# A helical minibinder for a chemotaxis methylesterase

The target is the chemotaxis response regulator protein-glutamate methylesterase from Alphaproteobacteria, possibly a single domain of it.

Target sequence: MANQTPAAGTDIVLVADDNASLRSKIGDYLAMEDIRSVEAGDGKMALAEAMRVHPSVVLLDIKMPALDGLSAAKLIVELPWRPKVILMSGFDDSVRLANKAGLPVFAVLEKPVPLRMLARFVWAALEGGAANRLR

Starting binder: MSKSEQENYTIGIRLLQKFVRESAKLSPEEARKRLEYYKKEIKKINLSEEQLKIIFDIMEEYLEEKQ

The two are predicted to dock like this:
Amino acid sequence: MANQTPAAGTDIVLVADDNASLRSKIGDYLAMEDIRSVEAGDGKMALAEAMRVHPSVVLLDIKMPALDGLSAAKLIVELPWRPKVILMSGFDDSVRLANKAGLPVFAVLEKPVPLRMLARFVWAALEGGAANRLR
Amino acid sequence: MSKSEQENYTIGIRLLQKFVRESAKLSPEEARKRLEYYKKEIKKINLSEEQLKIIFDIMEEYLEEKQ
Repeated sequence: MANQTPAAGTDIVLVADDNASLRSKIGDYLAMEDIRSVEAGDGKMALAEAMRVHPSVVLLDIKMPALDGLSAAKLIVELPWRPKVILMSGFDDSVRLANKAGLPVFAVLEKPVPLRMLARFVWAALEGGAANRLR
Repeated sequence: MSKSEQENYTIGIRLLQKFVRESAKLSPEEARKRLEYYKKEIKKINLSEEQLKIIFDIMEEYLEEKQ
């Protein structure tokens, strides 16, 4: 019964965070919501996974090794299917980073983010991308 | 253009996150008053109807679960 044809409009979420425990908890929570996800532990892997599975939503920690999250986000937002990017920012710098980057991301959330709130933003990004184009 | 829209949305989300943190230890009645306060503050920000709906829906969901 596994119907996985990730052609157009696939609803896969990429979870990119270098904290393996948090990444696993996010994935488990999304699975409870019937949301498929794949994981990446650094920015380089996040970009590679995005290109491999064509996620519609990418949840991306700004602080990651190899390729930092802002650099990864810049590349990911330009992918042809235009995935919605949700950034997670630590400390008290989310507004400053959003201003400085100027990236057209879907949302910037300040850590710690309760898993339920995170899932609600993921759902909002999925619905905005899948259900309705304004033009 | 998307720079100022992104900044506004980030500020609105920050206020949502403050609401959730502050209301966690409040009674449902006190949390409702806090929700109305933060809704007023968020409406002062130039946000899209979609952005407001997302933020307000999350706020209402948190209040409903406090019961």

None of these binders has been made or assayed; all structures and effects on binding are computed predictions.

## The surface around target F121

The starting binder serves as the template until a design improves on it. The first swap, I13W, replaces a helix 1 isoleucine that rests against target A107, L109 and F121. It is expected to reduce affinity sharply. No reliable bound structure emerges, which suggests that tryptophan is too bulky for this hydrophobic site.

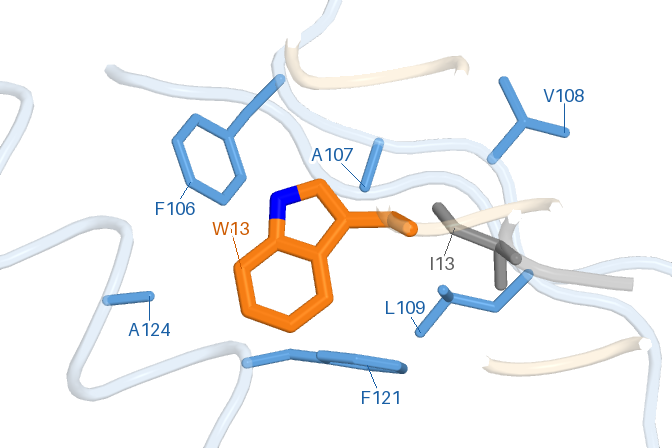
Binder swap I13W near target A107, L109 and F121, with the old side chain gray, the new one orange and target residues blue. Dashes in these pictures mark polar contacts in a single prediction; some don't hold up in repeat predictions, and the text doesn't count them.

The next design combines R14P, Q17L, E50L and E61D. Binder R14 and E61 form salt bridges with target D92 and R120 respectively, Q17 hydrogen-bonds to the target's E110 backbone, and E50 grazes target G128. This is expected to be a much weaker binder, and its placement is uncertain. Proline may disrupt helix 1 and leucine cannot make the hydrogen bond, but their effects are not separated.

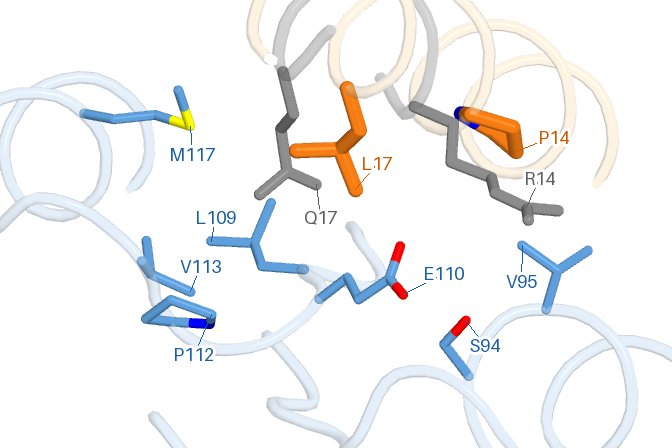
Q17L and R14P near target V95, E110 and M117.

S2E, Y9S, I54L and I58F come together. Binder S2 has no lasting contact, Y9 meets target A107, and in helix 3, I54 and I58 flank target F121. A large drop in affinity is expected. S9 only brushes target F106, L54 adds target R120, and F58 trades F121 for M117. Poorer coverage of the hydrophobic surface may be responsible.

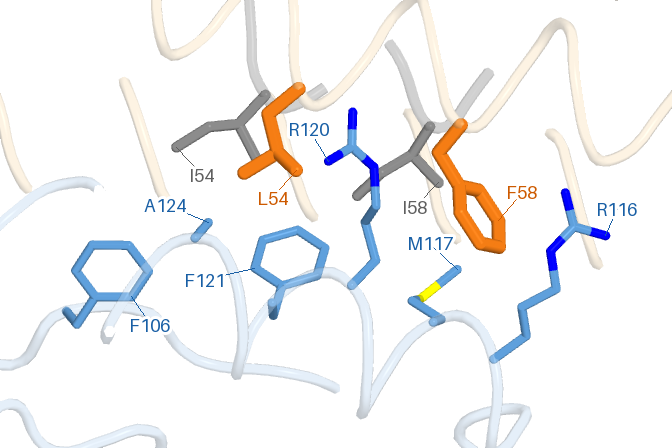
I54L and I58F beside target M117, R120, F121 and A124.

## The N-terminal turns of helix 1

E7I replaces a glutamate lying against target N99. This swap is expected to enhance affinity, and the design becomes the template. I7 touches both A98 and N99 of the target, binder T10 also reaches A98, and binder K3 gains a hydrogen bond to the N99 backbone. A branched, nonpolar side chain probably seats the helix better here than a charged one.

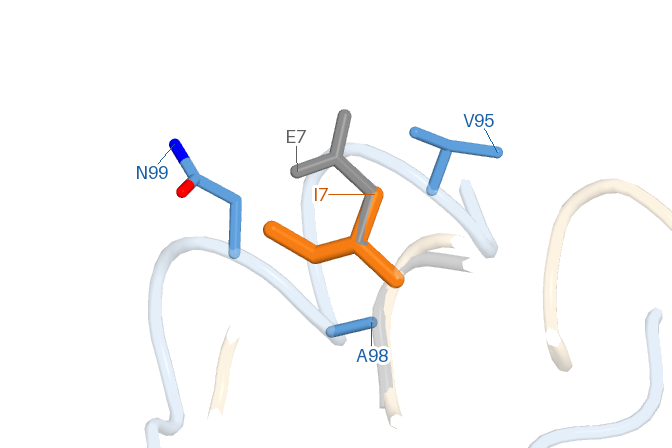
E7I beside target V95, A98 and N99.

I11K alters a binder residue that leans on target V95. Affinity is expected to stay about the same, so the template is kept. K11 still touches V95, plausibly through its hydrocarbon stem, although binder R14 loses a salt bridge it makes with target E110 in the template.

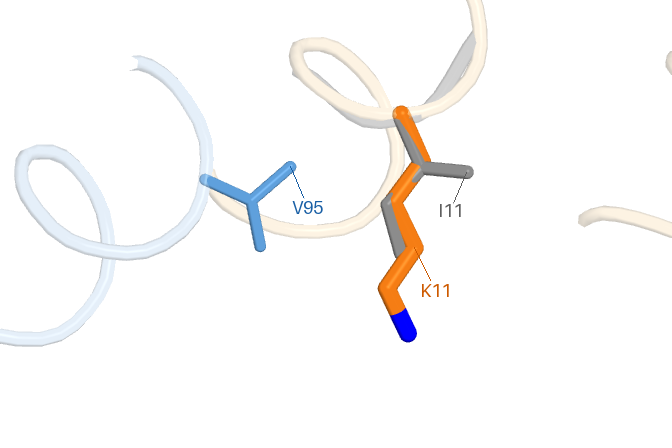
I11K next to target V95.

Another design carries K3M, Q6Y, I7R and V20I. Binder K3 and I7 both engage target N99, while Q6 touches target V105 and V20 touches target M117. The result is expected to be a far weaker binder. Y6 spreads across target L103, P104 and V105, but M3 lacks the hydrogen bond, I20 makes only glancing contact, and binder R7 and T10 both miss target A98. Loosening this end of the helix may outweigh the tyrosine's added contact.

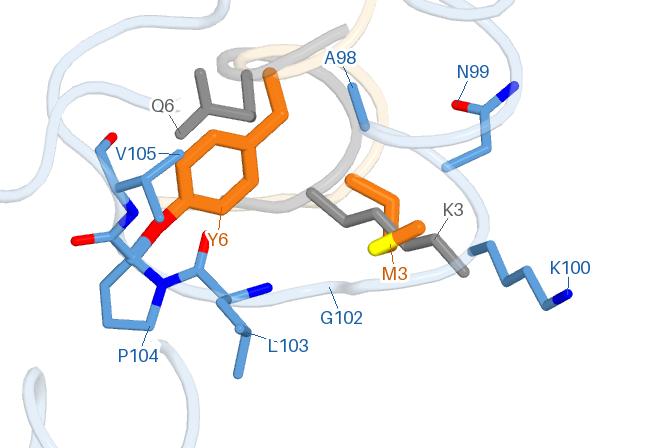
Q6Y and K3M near target N99, G102, L103, P104 and V105.

K3H, I7F, V20Y and I58R again change the residues facing target N99 and M117, along with the isoleucine against target R120 and F121. They are expected to reduce affinity greatly. H3 preserves the backbone hydrogen bond, but F7 moves from target A98 to V95, and binder I13 and R14 lose target L109 and D92 respectively. Helix 1 may be displaced, and R58 brings a positive charge beside target R120.

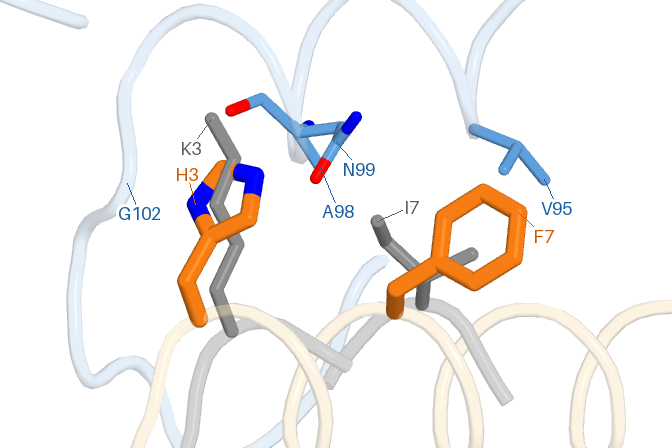
K3H and I7F near target V95, A98, N99 and G102.

Q6Y returns with R14Y, Q17N and D57E. In the template, Q6 touches target V105, R14 pairs with target D92 and E110, Q17 bonds to the E110 backbone, and D57 skims target R120. A much weaker binder is expected, with no dependable model of the complex. Changing both polar partners of E110 is a plausible cause.

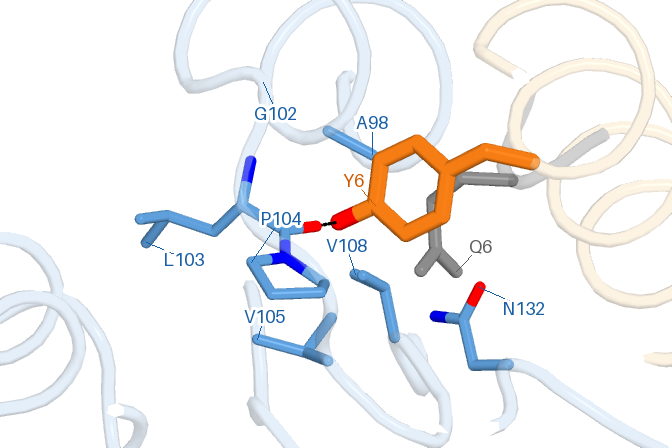
Q6Y beside target L103, P104 and V105.

## The middle of helix 1

T10L enlarges a binder threonine nestled among target S94, V95, A98 and V108. On its own, it is expected to cut affinity steeply. L10 retains only V95 and V108, while binder K3 leaves target N99 and binder I11 leaves V95. The site seems too shallow for leucine, which may push the helix outward.

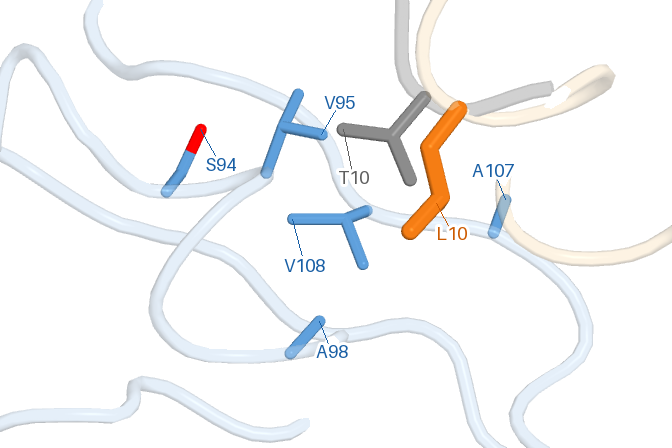
T10L among target S94, V95, A98 and V108.

T10F changes the same threonine alongside I7V, Y9M and E61D. Binder I7 meets target A98 and N99, Y9 lightly touches target F106, A107 and F121, and E61 pairs with target R120. This design is expected to be a weaker binder. F10 reaches only target V108, V7 loses steady contact, and D61 shifts its salt bridge to target R116. Crowding at position 10 is again plausible, though the contacts do not explain why the loss is milder than with T10L.

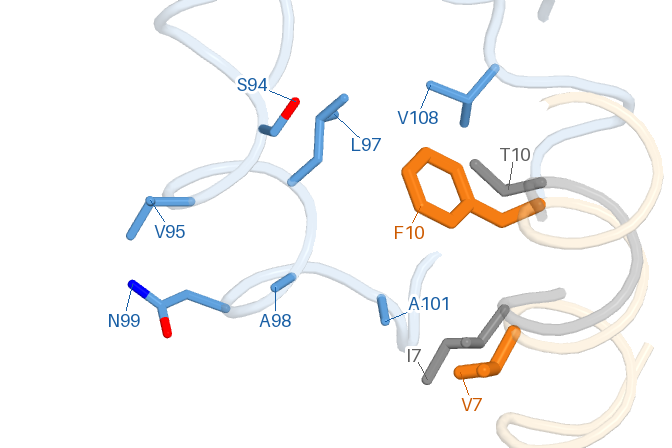
T10F and I7V near target V95, A98, N99 and V108.

M1F, T10Y, Q17I and V20Y follow. Binder M1 brushes target V105 and F106, T10 sits by target V108, Q17 bonds to target E110, and V20 rests on target M117. Affinity is expected to fall drastically. The complex cannot be modelled with confidence; bulk at position 10 and the missing amide at 17 are both suspects.

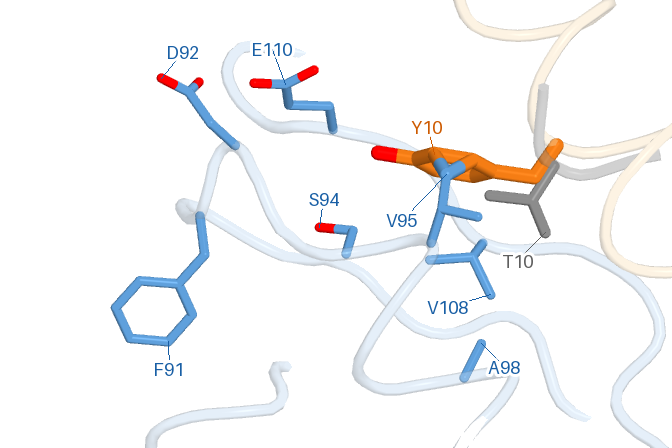
T10Y near target S94, V95, A98 and V108.

Q17N shortens, by one methylene, the binder side chain that bonds to the target's E110 backbone and touches M117. Even this small change is expected to give a far weaker binder. N17 keeps M117 but loses E110, and a new hydrogen bond from binder Q6 to the target's L103 backbone does not compensate. The amide apparently needs glutamine's full reach.

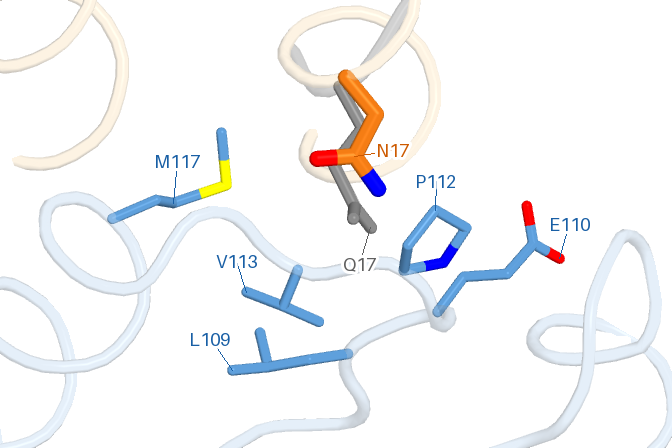
Q17N beside target E110 and M117.

## The salt bridges and their neighbors

I7E, R14Q, D57N and E61R restore the original glutamate by target A98 and N99, and alter the charges facing target D92, E110 and R120. A major reduction in affinity is expected. E7 loses A98, Q14 touches target V95 without forming salt bridges, N57 loses contact, and R61 lies close to the like-charged R120. Poorer charge matching probably adds to the cost of undoing E7I.

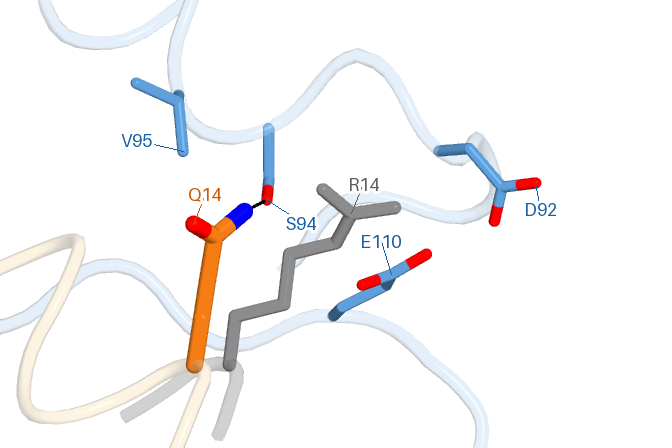
R14Q near target D92, V95 and E110.

The next swaps are L16N, Q17E, E61L and E65D. Binder L16 lies against target M117 and F121, Q17 bonds to target E110, and E61 and E65 pair with target R120 and R116 respectively. The design is expected to be a much weaker binder and has no trustworthy bound position. Possible causes include a polar group on the hydrophobic patch, an acid beside E110, and the missing partner for R120.

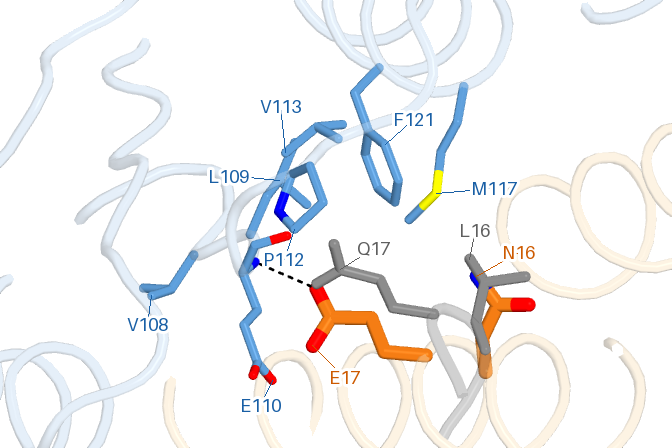
Q17E and L16N near target E110, M117 and F121.

Q6S, L16R, I58L and E65G change binder residues touching target V105, M117, F121 and R116. Together they are expected to reduce affinity severely. S6 gains a hydrogen bond to the V105 backbone and L58 lies against M117 and F121, but R16 scarcely reaches M117 and G65 contacts nothing. Binder R14 also loses its salt bridge to target D92. The lost packing and charge pairs likely outweigh the new bond.

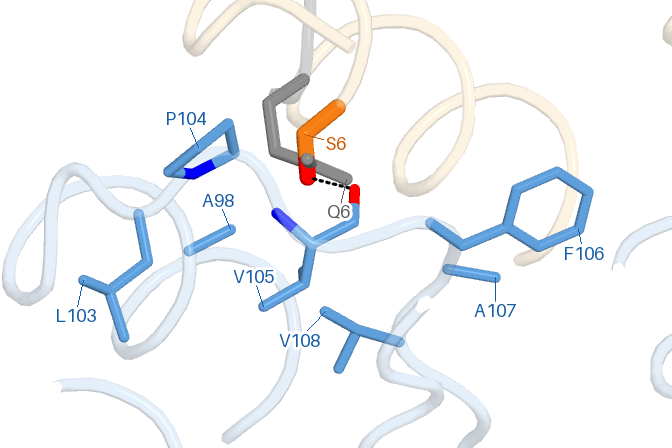
Q6S beside target L103, V105 and F106.

## The face toward target V95 and F106

T10E puts an acid where the binder's threonine meets target S94, V95, A98 and V108. It is expected to make a far weaker binder. E10 hydrogen-bonds to target N99 but gives up S94 and A98, while binder K3 loses its own bond to N99 and binder I11 leaves V95. The resemblance to T10L suggests that size matters here whatever the polarity.

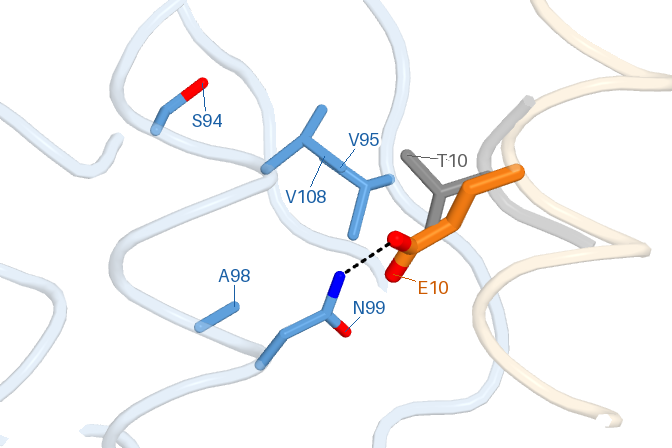
T10E among target S94, V95, A98, N99 and V108.

Y9H, I11A, R14A and V20T replace a light contact near target F106, the packing against target V95, the salt bridges to target D92 and E110, and the contact with target M117. Affinity is expected to drop substantially. H9 still grazes F106 and T20 keeps M117, but neither alanine holds a contact. Removing the positive charge at 14 may be part of the cost.

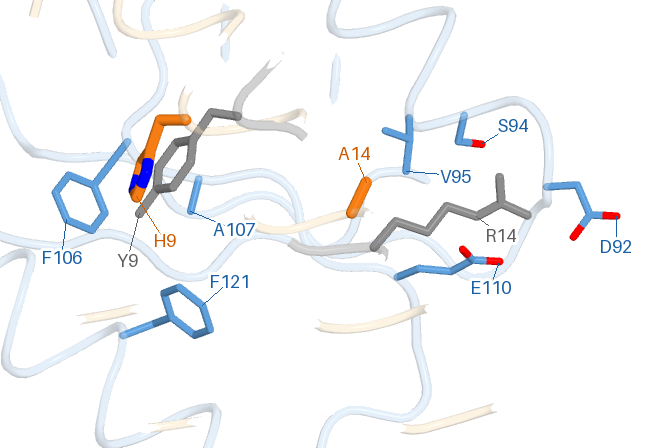
R14A and Y9H near target D92, F106, A107 and E110.

Y9F removes the hydroxyl from a binder ring that only skims target F106, A107 and F121. No appreciable change in affinity is expected, and the template stands. F9 makes the same faint contacts, so the hydroxyl seems dispensable.

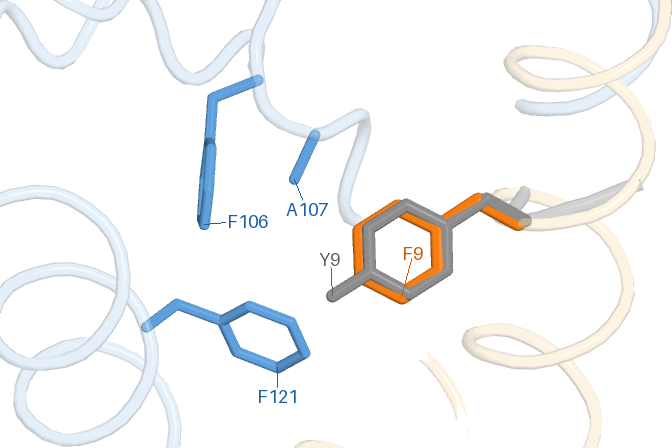
Y9F beside target F106, A107 and F121.

I11K reappears with R14K, V20H and L35K. Binder I11 touches target V95, R14 pairs with target D92 and E110, V20 meets target M117, and L35 in helix 2 has no steady target contact. This combination is expected to enhance affinity and becomes the template. K11 keeps V95, K14 preserves the salt bridges, and H20 extends to target P114 while retaining M117. Binder I58 also gains M117, though binder Y62 loses target R116. Wider packing with intact charge pairs may explain the gain, but no single swap can be credited, and I11K alone makes little difference.

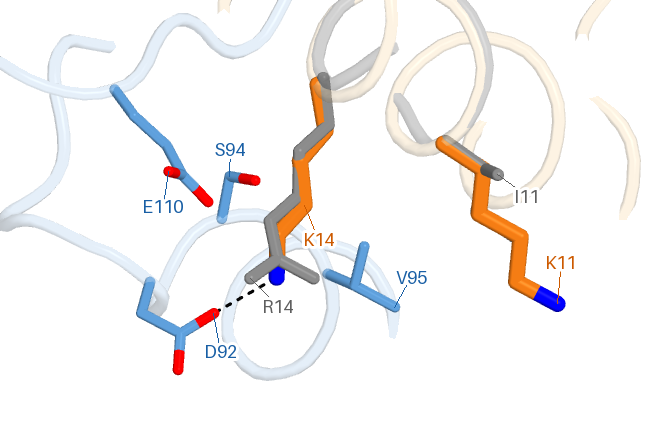
R14K and I11K near target D92, V95 and E110.

## What the target wants from a binder

The best design carries E7I, I11K, R14K, V20H and L35K. It has a confidently modelled interface and is expected to be a much stronger binder than the starting sequence.

Final binder: MSKSEQINYTKGIKLLQKFHRESAKLSPEEARKRKEYYKKEIKKINLSEEQLKIIFDIMEEYLEEKQ

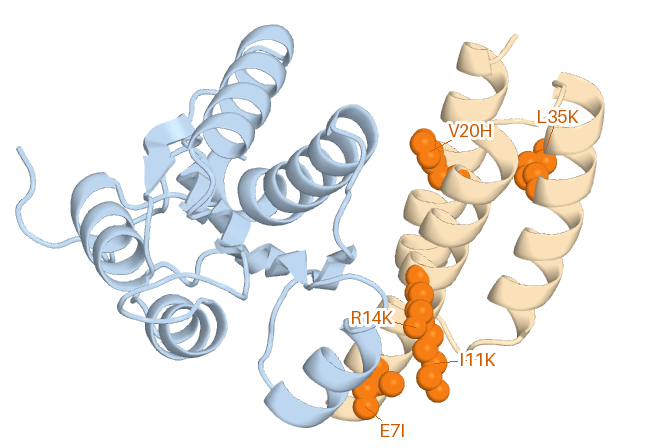
The final complex, with the target pale blue, the binder pale orange and side chains that differ from the start shown as orange spheres.

The predictions favor moderately sized hydrophobic side chains around target L109, M117 and F121, supplied by binder I13, L16, I54 and I58. Along helix 1, they favor isoleucine at 7 against target A98 and N99, a compact threonine at 10, and glutamine at 17 to reach the target's E110 backbone. Single swaps support these preferences at 7, 10, 13 and 17.

Evidence from combined swaps is less direct. It favors a positive charge at binder position 14 for target D92 and E110, and glutamates at 61 and 65 for target R120 and R116. The best design also has K3 bonding to the target's N99 backbone and H20 against target P114 and M117. Binder position 9 tolerates phenylalanine, and 11 tolerates lysine.

The predictions argue against larger side chains at binder position 10, tryptophan at 13 and a shorter amide at 17. More tentatively, they disfavor polar residues at 16, loss of the charge at 14, and positive charges facing target R120.